A nanobody against the ribosomal protein uS19c

The surface this nanobody covers on small ribosomal subunit protein uS19c runs across strands, loops and helices, and mixes nonpolar side chains with polar and charged ones. All structures and binding changes here are computed, not measured.

The target sequence: MTRSLKKNPFVANHLLRKIEKLNKKAEKEIIVTWSRASTIIPTMIGHTIAIHNGREHLPIYITDRMVGHKLGEFAPTLNFRGHAKNDNKSRR

The starting nanobody: QVQLVESGGGLVQPGGSLRLSCAASGFTFSSDVVKTMGWFRQAPGQGLEAVAAIVIVVGITYYADSVKGRFTISRDNSKNTLYLQMNSLRAEDTAVYYCAAVIIILTGPIRPEMYWGQGTLVTVSS

Backbone model:
């Protein structure tokens, strides 16, 4: 009684296959993905997934409270002030 | 009131070593809200580059290809301090190094917060 994966939240195929392989082996290695749109599903709990944020991969540990959210929600775009600040207004 | 304060930067010759420290306050490494800490760097005229990261709860480390085998990230939970041991330094490693922490708040809307230190300069030159 197997449901079609098309009726479930989106998870990229390469990510699904990697999770299934690691779970079968009972191994925890870092999973690198570009798929910010993939939804976290229960089989991902306890894995560390390095999620691309537009520049680098950020490794994030997956907990049960994250299930149902998209991976990209946990890999914020780097908002770093490494360039000159442009202040067009007086400080008020 | 998360604060990250880096230290240990300086001038070193090629092939030399430095150890950077990042003292954290406003949270503890054993807290369940701190997920990942790491080091980033910005070389003159370049964008920000991730160097190394450690996933706090499990101790898994991740390194940029350019530093693998030369740099080691570690932490001391009792001192609330993150370290970067840099060996076999090269001129290309010259940069301002920043400590960073990803803290994720799961009560209500998901709020990943990224905190940065002020940076410590590492210069690798003859």
């Amino acid at each position: 009684m197997t449901r079609s994966l098309k009726k479930n939240p989106f998870v990229a195929n390469h990510l699904l296959r990697k999770i299934e392989k690691l779970n079968k082996k009972a191994e925890k290695e870092i999973i690198v993905t570009w798929s910010r749109a993939s939804t976290i599903i229960p089989t991902m709990i306890g894995h560390t997934i390095a999620i691309h944020n537009g520049r680098e991969h950020l490794p994030i540990y997956i907990t049960d409270r994250m299930v149902g959210h998209k991976l990209g929600e946990f890999a914020p775009t780097l908002n770093f002030r490494g360039h000159a600040k442009n202040d067009n207004k007086s400080r008020r | 009131q998360v604060q990250l304060v880096e230290s240990g930067g300086g001038l070193v010759q090629p092939g030399g070593s430095l150890r950077l420290s990042c003292a954290a306050s406003g949270f503890t490494f054993s807290s369940d809200v701190v997920k990942t800490m790491g080091w980033f760097r910005q070389a003159p005229g370049q964008g920000l580059e991730a160097v190394a990261a450690i996933v706090i709860v499990v101790g898994i480390t991740y390194y940029a290809d350019s530093v693998k085998g030369r740099f080691t990230i570690s932490r001391d939970n009792s001192k609330n301090t993150l370290y970067l041991q840099m060996n076999s330094l090269r001129a290309e490693d010259t940069a301002v190094y920043y400590c960073a922490a990803v803290i994720i708040i799961l009560t209500g809307p998901i709020r990943p917060e990224m905190y940065w230190g002020q940076g410590t300069l590492v210069t690798v030159s003859s």

Each round makes one swap in the binder and compares it with the baseline, the best design so far. Residues are numbered sequentially along each chain, not by an antibody scheme.

Is V55I, at a CDR2 valine resting on the target's Pro59, a gain or a loss for predicted binding? Seemingly a loss. The variant cannot be placed reliably on the target, perhaps because the site has no room for an extra carbon.

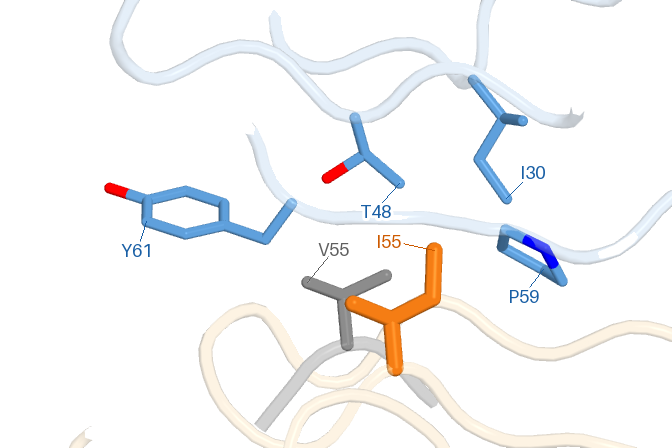
V55I near the target's Pro59 and Tyr61, with the old side chain gray, the new one orange and target residues blue. Here and below, any dashes link polar atoms that lie close in one sampled model; some don't hold up in repeat predictions, and the text doesn't count them.

Does V58S, at a CDR2 valine lying against the target's Tyr61, reduce predicted binding? Yes, it does. No dependable binding arrangement emerges, and a small polar serine is probably a poor substitute for valine against an aromatic ring.

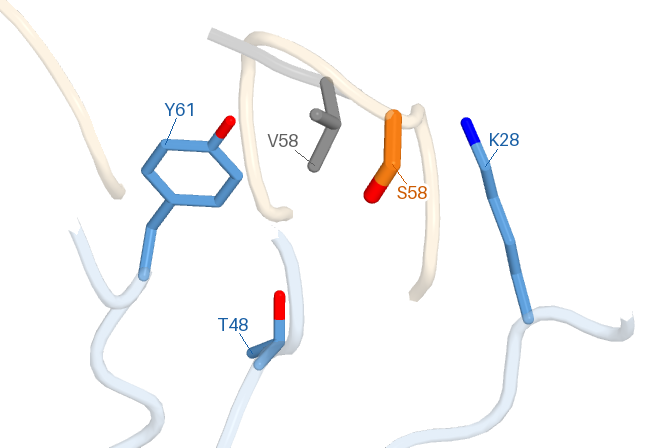
V58S beside the target's Lys28, Thr48 and Tyr61.

Is modelled binding worse or better with I60D, which replaces a CDR2 isoleucine touching the target's Ile30? Better, and the swap joins the baseline. Aspartate keeps that contact and also meets the target's Thr48, forming a hydrogen bond that isoleucine's side chain cannot make and that plausibly explains the gain.

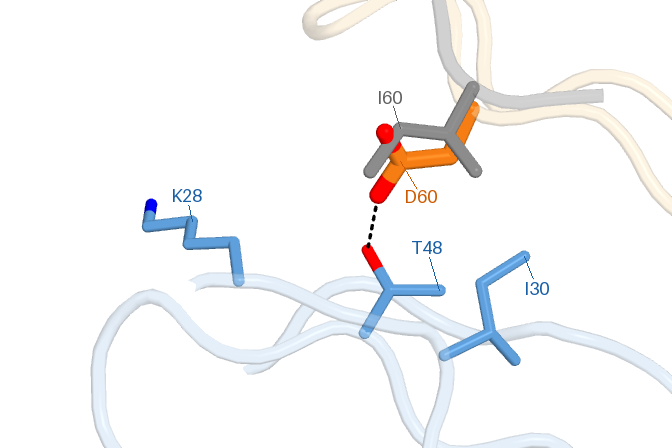
I60D beside the target's Lys28, Ile30 and Thr48.

In CDR3, Ile110 sits against the target's His69 and Phe74. Would you call I110S a gain or a loss? A large loss is predicted, and the binder's placement becomes uncertain. Those two rings likely need a nonpolar partner with more bulk than serine.

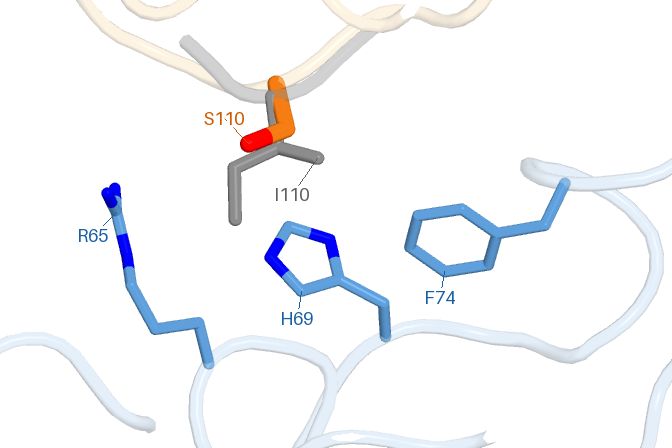
I110S with the target's Arg65, His69 and Phe74.

Does V102L, at a CDR3 valine with no consistent target contact, reduce computed binding? No, it increases it, and the swap is carried forward. The longer leucine reaches the target's Pro76, probably filling a gap. The backbone of the binder's Ala50 also gains a hydrogen bond to the target's Glu56.

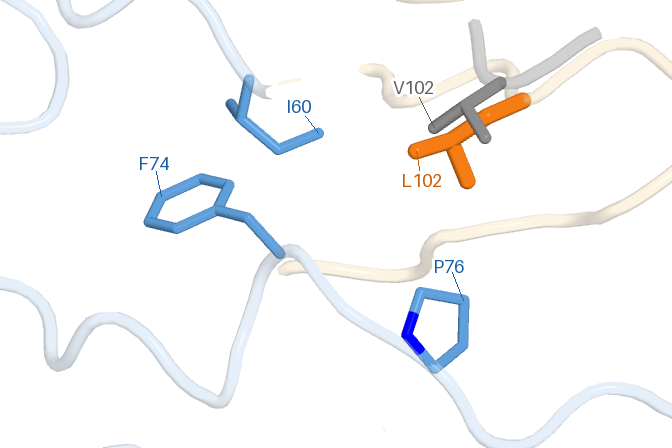
V102L with the target's Ile60, Phe74 and Pro76.

The binder's Asp60 touches the target's Ile30 and hydrogen-bonds to its Thr48. Is predicted binding worse or better with D60S? Worse. Only the Ile30 contact survives. Serine can form hydrogen bonds, but seems too short to make this one.

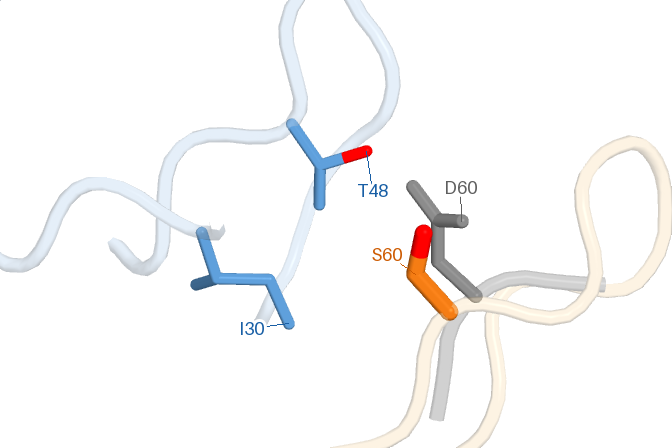
D60S next to the target's Ile30 and Thr48.

Is D60I, which returns that same aspartate to the starting isoleucine, a gain or a loss? A predicted loss, so Asp60 stays. Isoleucine touches the target's Ile30 but misses Thr48, suggesting that aspartate's extra interaction still matters with Leu102 in the binder.

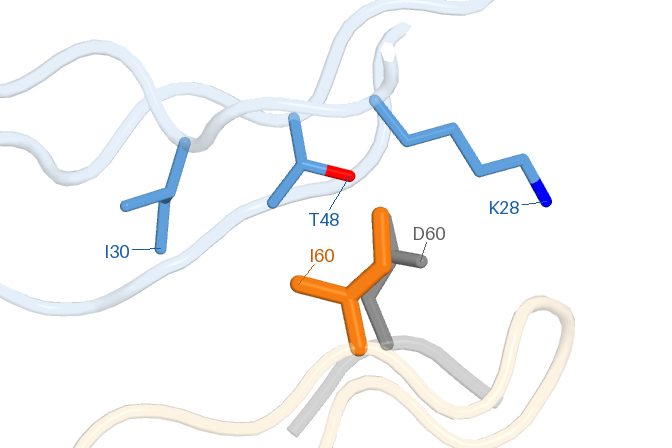
D60I next to the target's Lys28, Ile30 and Thr48.

In CDR1, Thr36 leans on the target's Pro59 and hydrogen-bonds to its backbone. Does T36I reduce modelled binding? Yes, sharply. Isoleucine touches the target's Leu58, Pro59 and Ile60 but cannot make the bond. Elsewhere, the binder's Ala50 loses its bond to the target's Glu56, and the binder's Tyr62 leaves the target's Ile30 and Val32. Threonine's hydroxyl may hold the wider interface in register.

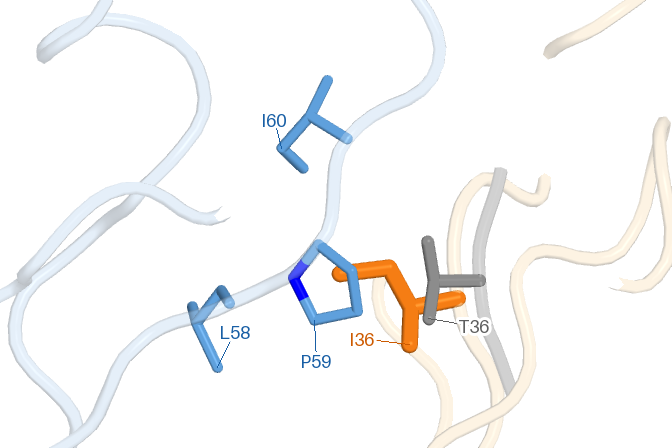
T36I alongside the target's Leu58, Pro59 and Ile60.

Is predicted binding worse or better with P112M, at a CDR3 proline lying on the target's Pro76? Neither, and the baseline stands. Methionine keeps that contact and adds the target's Glu73 and Phe74, but the hydrogen bond from the binder's Ala50 to the target's Glu56 disappears. The changes may cancel.

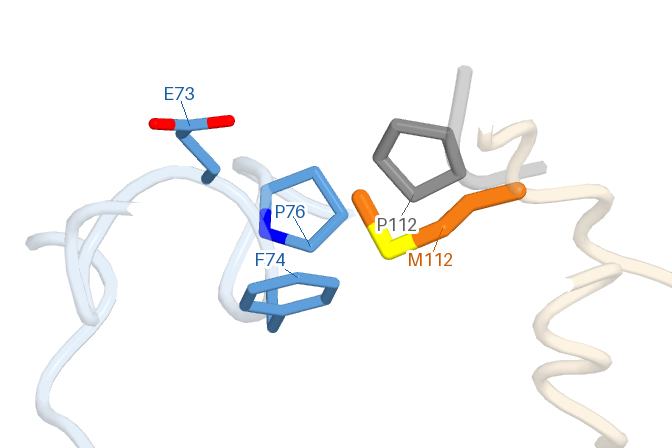
P112M alongside the target's Glu73, Phe74 and Pro76.

Asp32 in CDR1 forms a salt bridge with the target's Arg65. Is D32R a gain or a loss, in your view? A loss, by the prediction. The new arginine finds no lasting partner, and the likely cost is trading an attraction for two like charges.

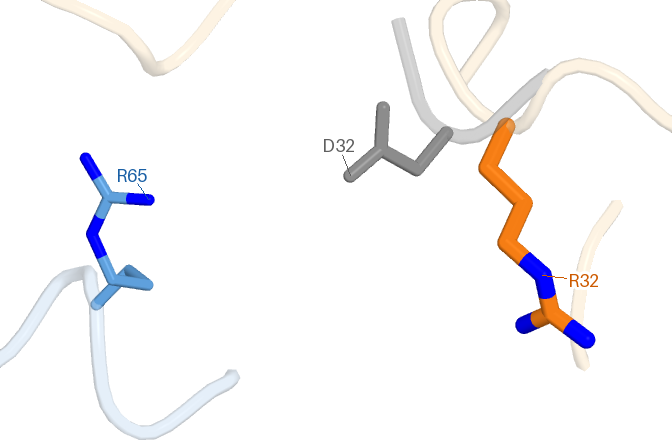
D32R and the target's Arg65.

Does K35I, at a CDR1 lysine that only grazes the target's Met66, reduce predicted binding? No, it increases it, and the swap enters the baseline. Isoleucine has no consistent contact with the target, so the contacts do not explain the gain.

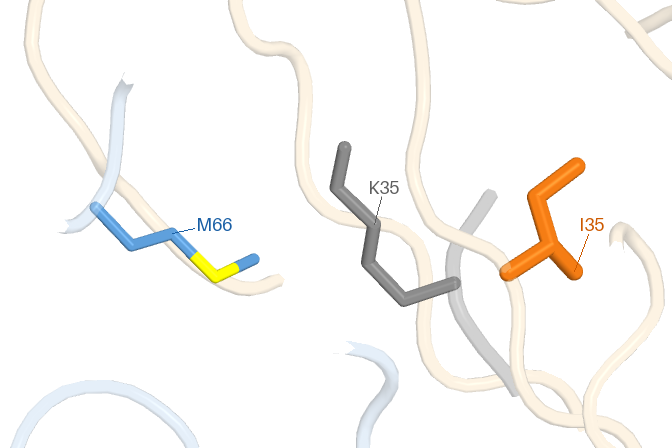
K35I and the target's Met66.

Leu106 in CDR3 lies across the target's Thr63, Arg65 and Met66. Is computed binding worse or better with L106V? About the same, so leucine stays. Valine holds the latter two and lets go of Thr63, which suggests that contact is dispensable.

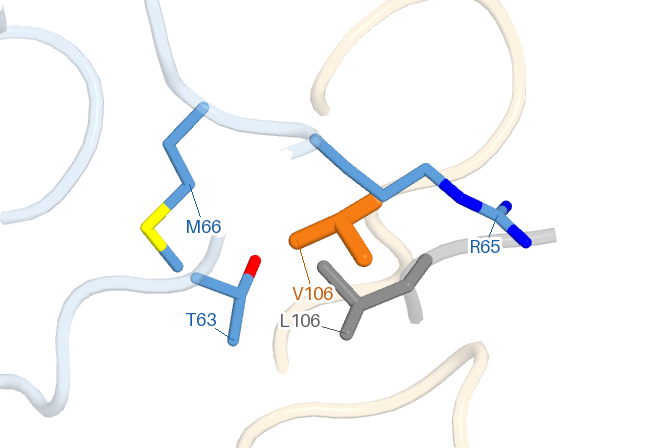
L106V among the target's Thr63, Arg65 and Met66.

Would D60L, replacing the aspartate that meets the target's Ile30 and bonds to its Thr48, be a gain or a loss? Seemingly a wash in predicted binding, and aspartate is kept. Leucine loses the bond but touches the target's Lys28 and Ile30, while the binder's Val55 and Leu102 pick up the target's Thr48 and Ile60, respectively. This added packing, not seen with isoleucine or serine, may compensate.

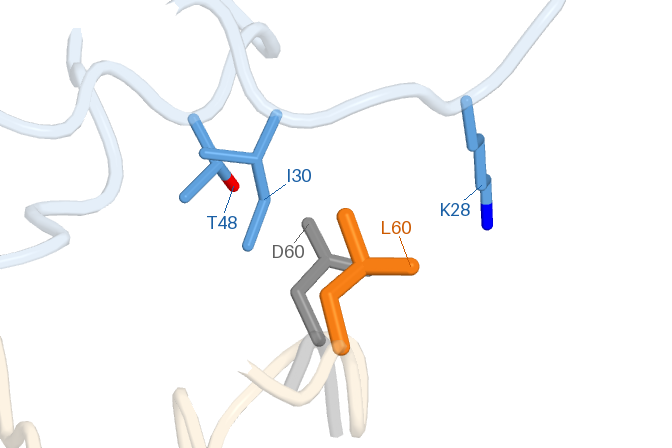
D60L among the target's Lys28, Ile30 and Thr48.

Does L106Y, at the leucine spanning the target's Thr63, Arg65 and Met66, reduce modelled binding? Yes, it reduces it. Tyrosine retains only Arg65. Since valine does without Thr63 at no evident cost, the likelier causes are losing Met66 or fitting a bulky ring poorly.

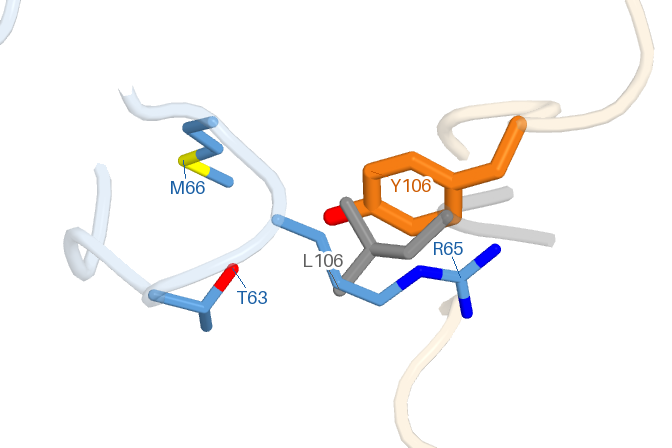
L106Y by the target's Thr63, Arg65 and Met66, with the old binder laid onto the new pose.

Is predicted binding worse or better with I110L, at the isoleucine against the target's His69 and Phe74? Neither, so the baseline is unchanged. Leucine keeps His69 and trades Phe74 for the target's Arg65, while the binder's Leu102 and Ile104 gain the target's Ile60 and Met66, respectively. The site appears to accept another nonpolar shape.

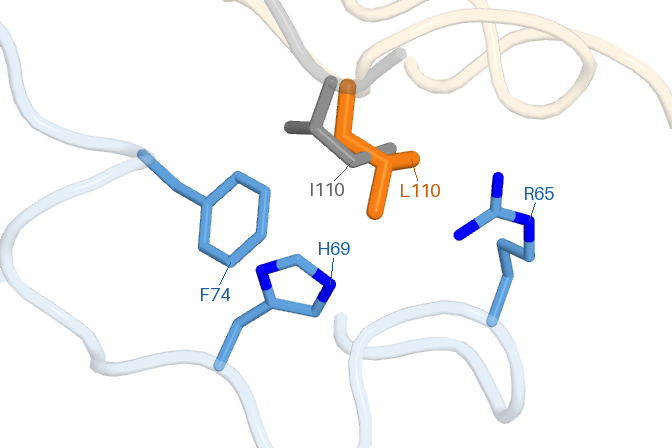
I110L by the target's Arg65, His69 and Phe74.

Is M114L, at a CDR3 methionine touching the target's Leu78, a gain or a loss? The prediction is a wash, and methionine remains. Leucine makes the same nonpolar contact, which probably suffices. The binder's Trp116 adds a hydrogen bond to the backbone of the target's Asn79, without evident benefit.

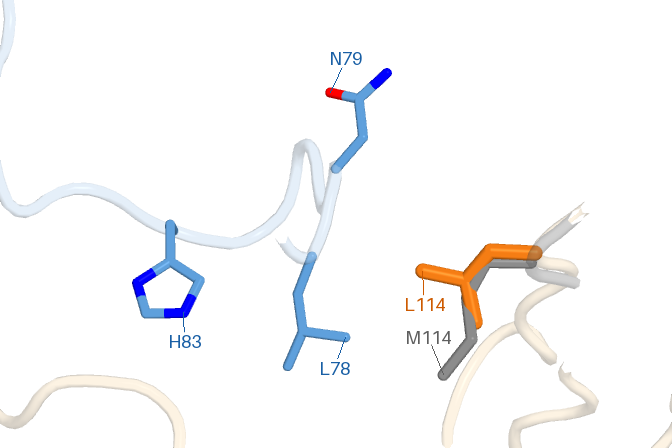
M114L near the target's Leu78, Asn79 and His83.

Tyr62 in CDR2 nestles among the target's Ile30, Val32, Ala50, His57 and Pro59. Does Y62F reduce predicted binding? No, it holds, though the swap is not adopted. Phenylalanine keeps all these contacts, so the ring seems to matter more than the hydroxyl.

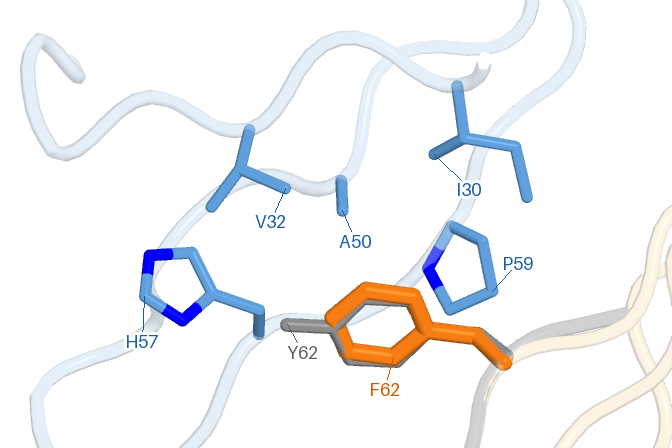
Y62F with the target's Ile30, Val32, Ala50, His57 and Pro59.

Is modelled binding worse or better with I110V, which shortens the isoleucine on the target's His69 and Phe74? Essentially unchanged, and isoleucine stays. Valine still reaches both rings. Together with the leucine and serine rounds, this suggests that nonpolar character counts for more here than exact shape.

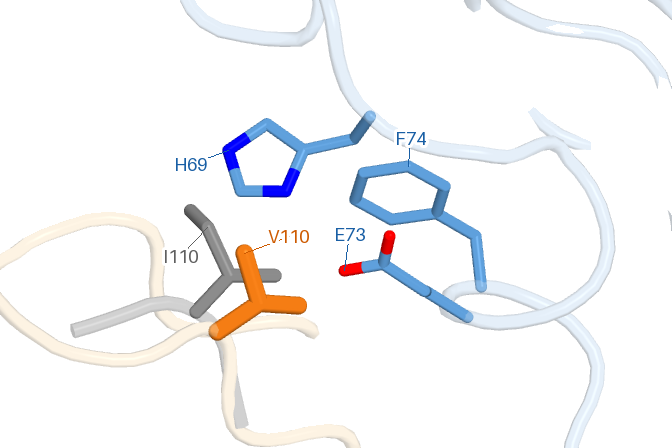
I110V near the target's His69, Glu73 and Phe74.

The best design overall carries K35I+I60D+V102L. It is predicted to bind far better than the start, with a confidently modelled interface.

Its sequence: QVQLVESGGGLVQPGGSLRLSCAASGFTFSSDVVITMGWFRQAPGQGLEAVAAIVIVVGDTYYADSVKGRFTISRDNSKNTLYLQMNSLRAEDTAVYYCAALIIILTGPIRPEMYWGQGTLVTVSS

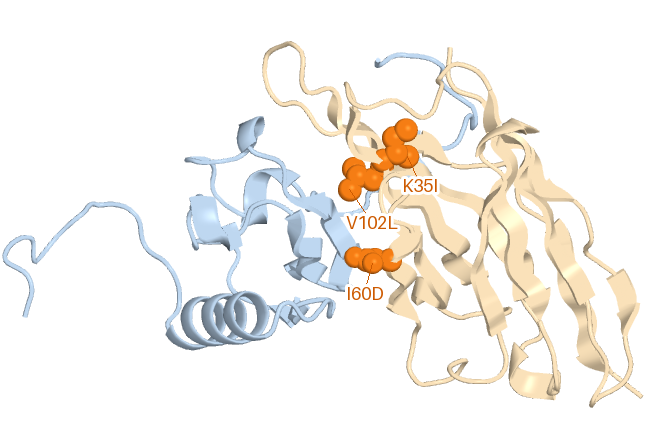
The whole final complex, with the target pale blue, the binder pale orange and the side chains of K35I+I60D+V102L as orange spheres.

What, then, does this target want from a binder? The predictions favor a broad nonpolar face with a few well-placed polar groups. These include the binder's Thr36, bonding to the backbone of the target's Pro59, and its Asp32, pairing with the target's Arg65. Binder position 60 does well with aspartate bonding to the target's Thr48, or about equally with leucine, but less well with isoleucine or serine.

For packing, the predictions favor valines at binder positions 55 and 58 against the target's Pro59 and Tyr61, and leucine at 102 to reach its Pro76. They accept leucine or valine at 106, isoleucine, leucine or valine at 110, tyrosine or phenylalanine at 62, proline or methionine at 112, and methionine or leucine at 114. Isoleucine is preferred to lysine at 35, for unclear reasons. The binder's framework residues Phe40, Leu48, Tyr98 and Trp116 cover the target's Leu78 and Phe80, though no round tests them.

The predictions argue against serine at 58, isoleucine at 55, tyrosine at 106 and arginine at 32. The heaviest predicted penalties come from putting serine at 110 and from replacing Thr36 with isoleucine, even though that isoleucine touches more of the target.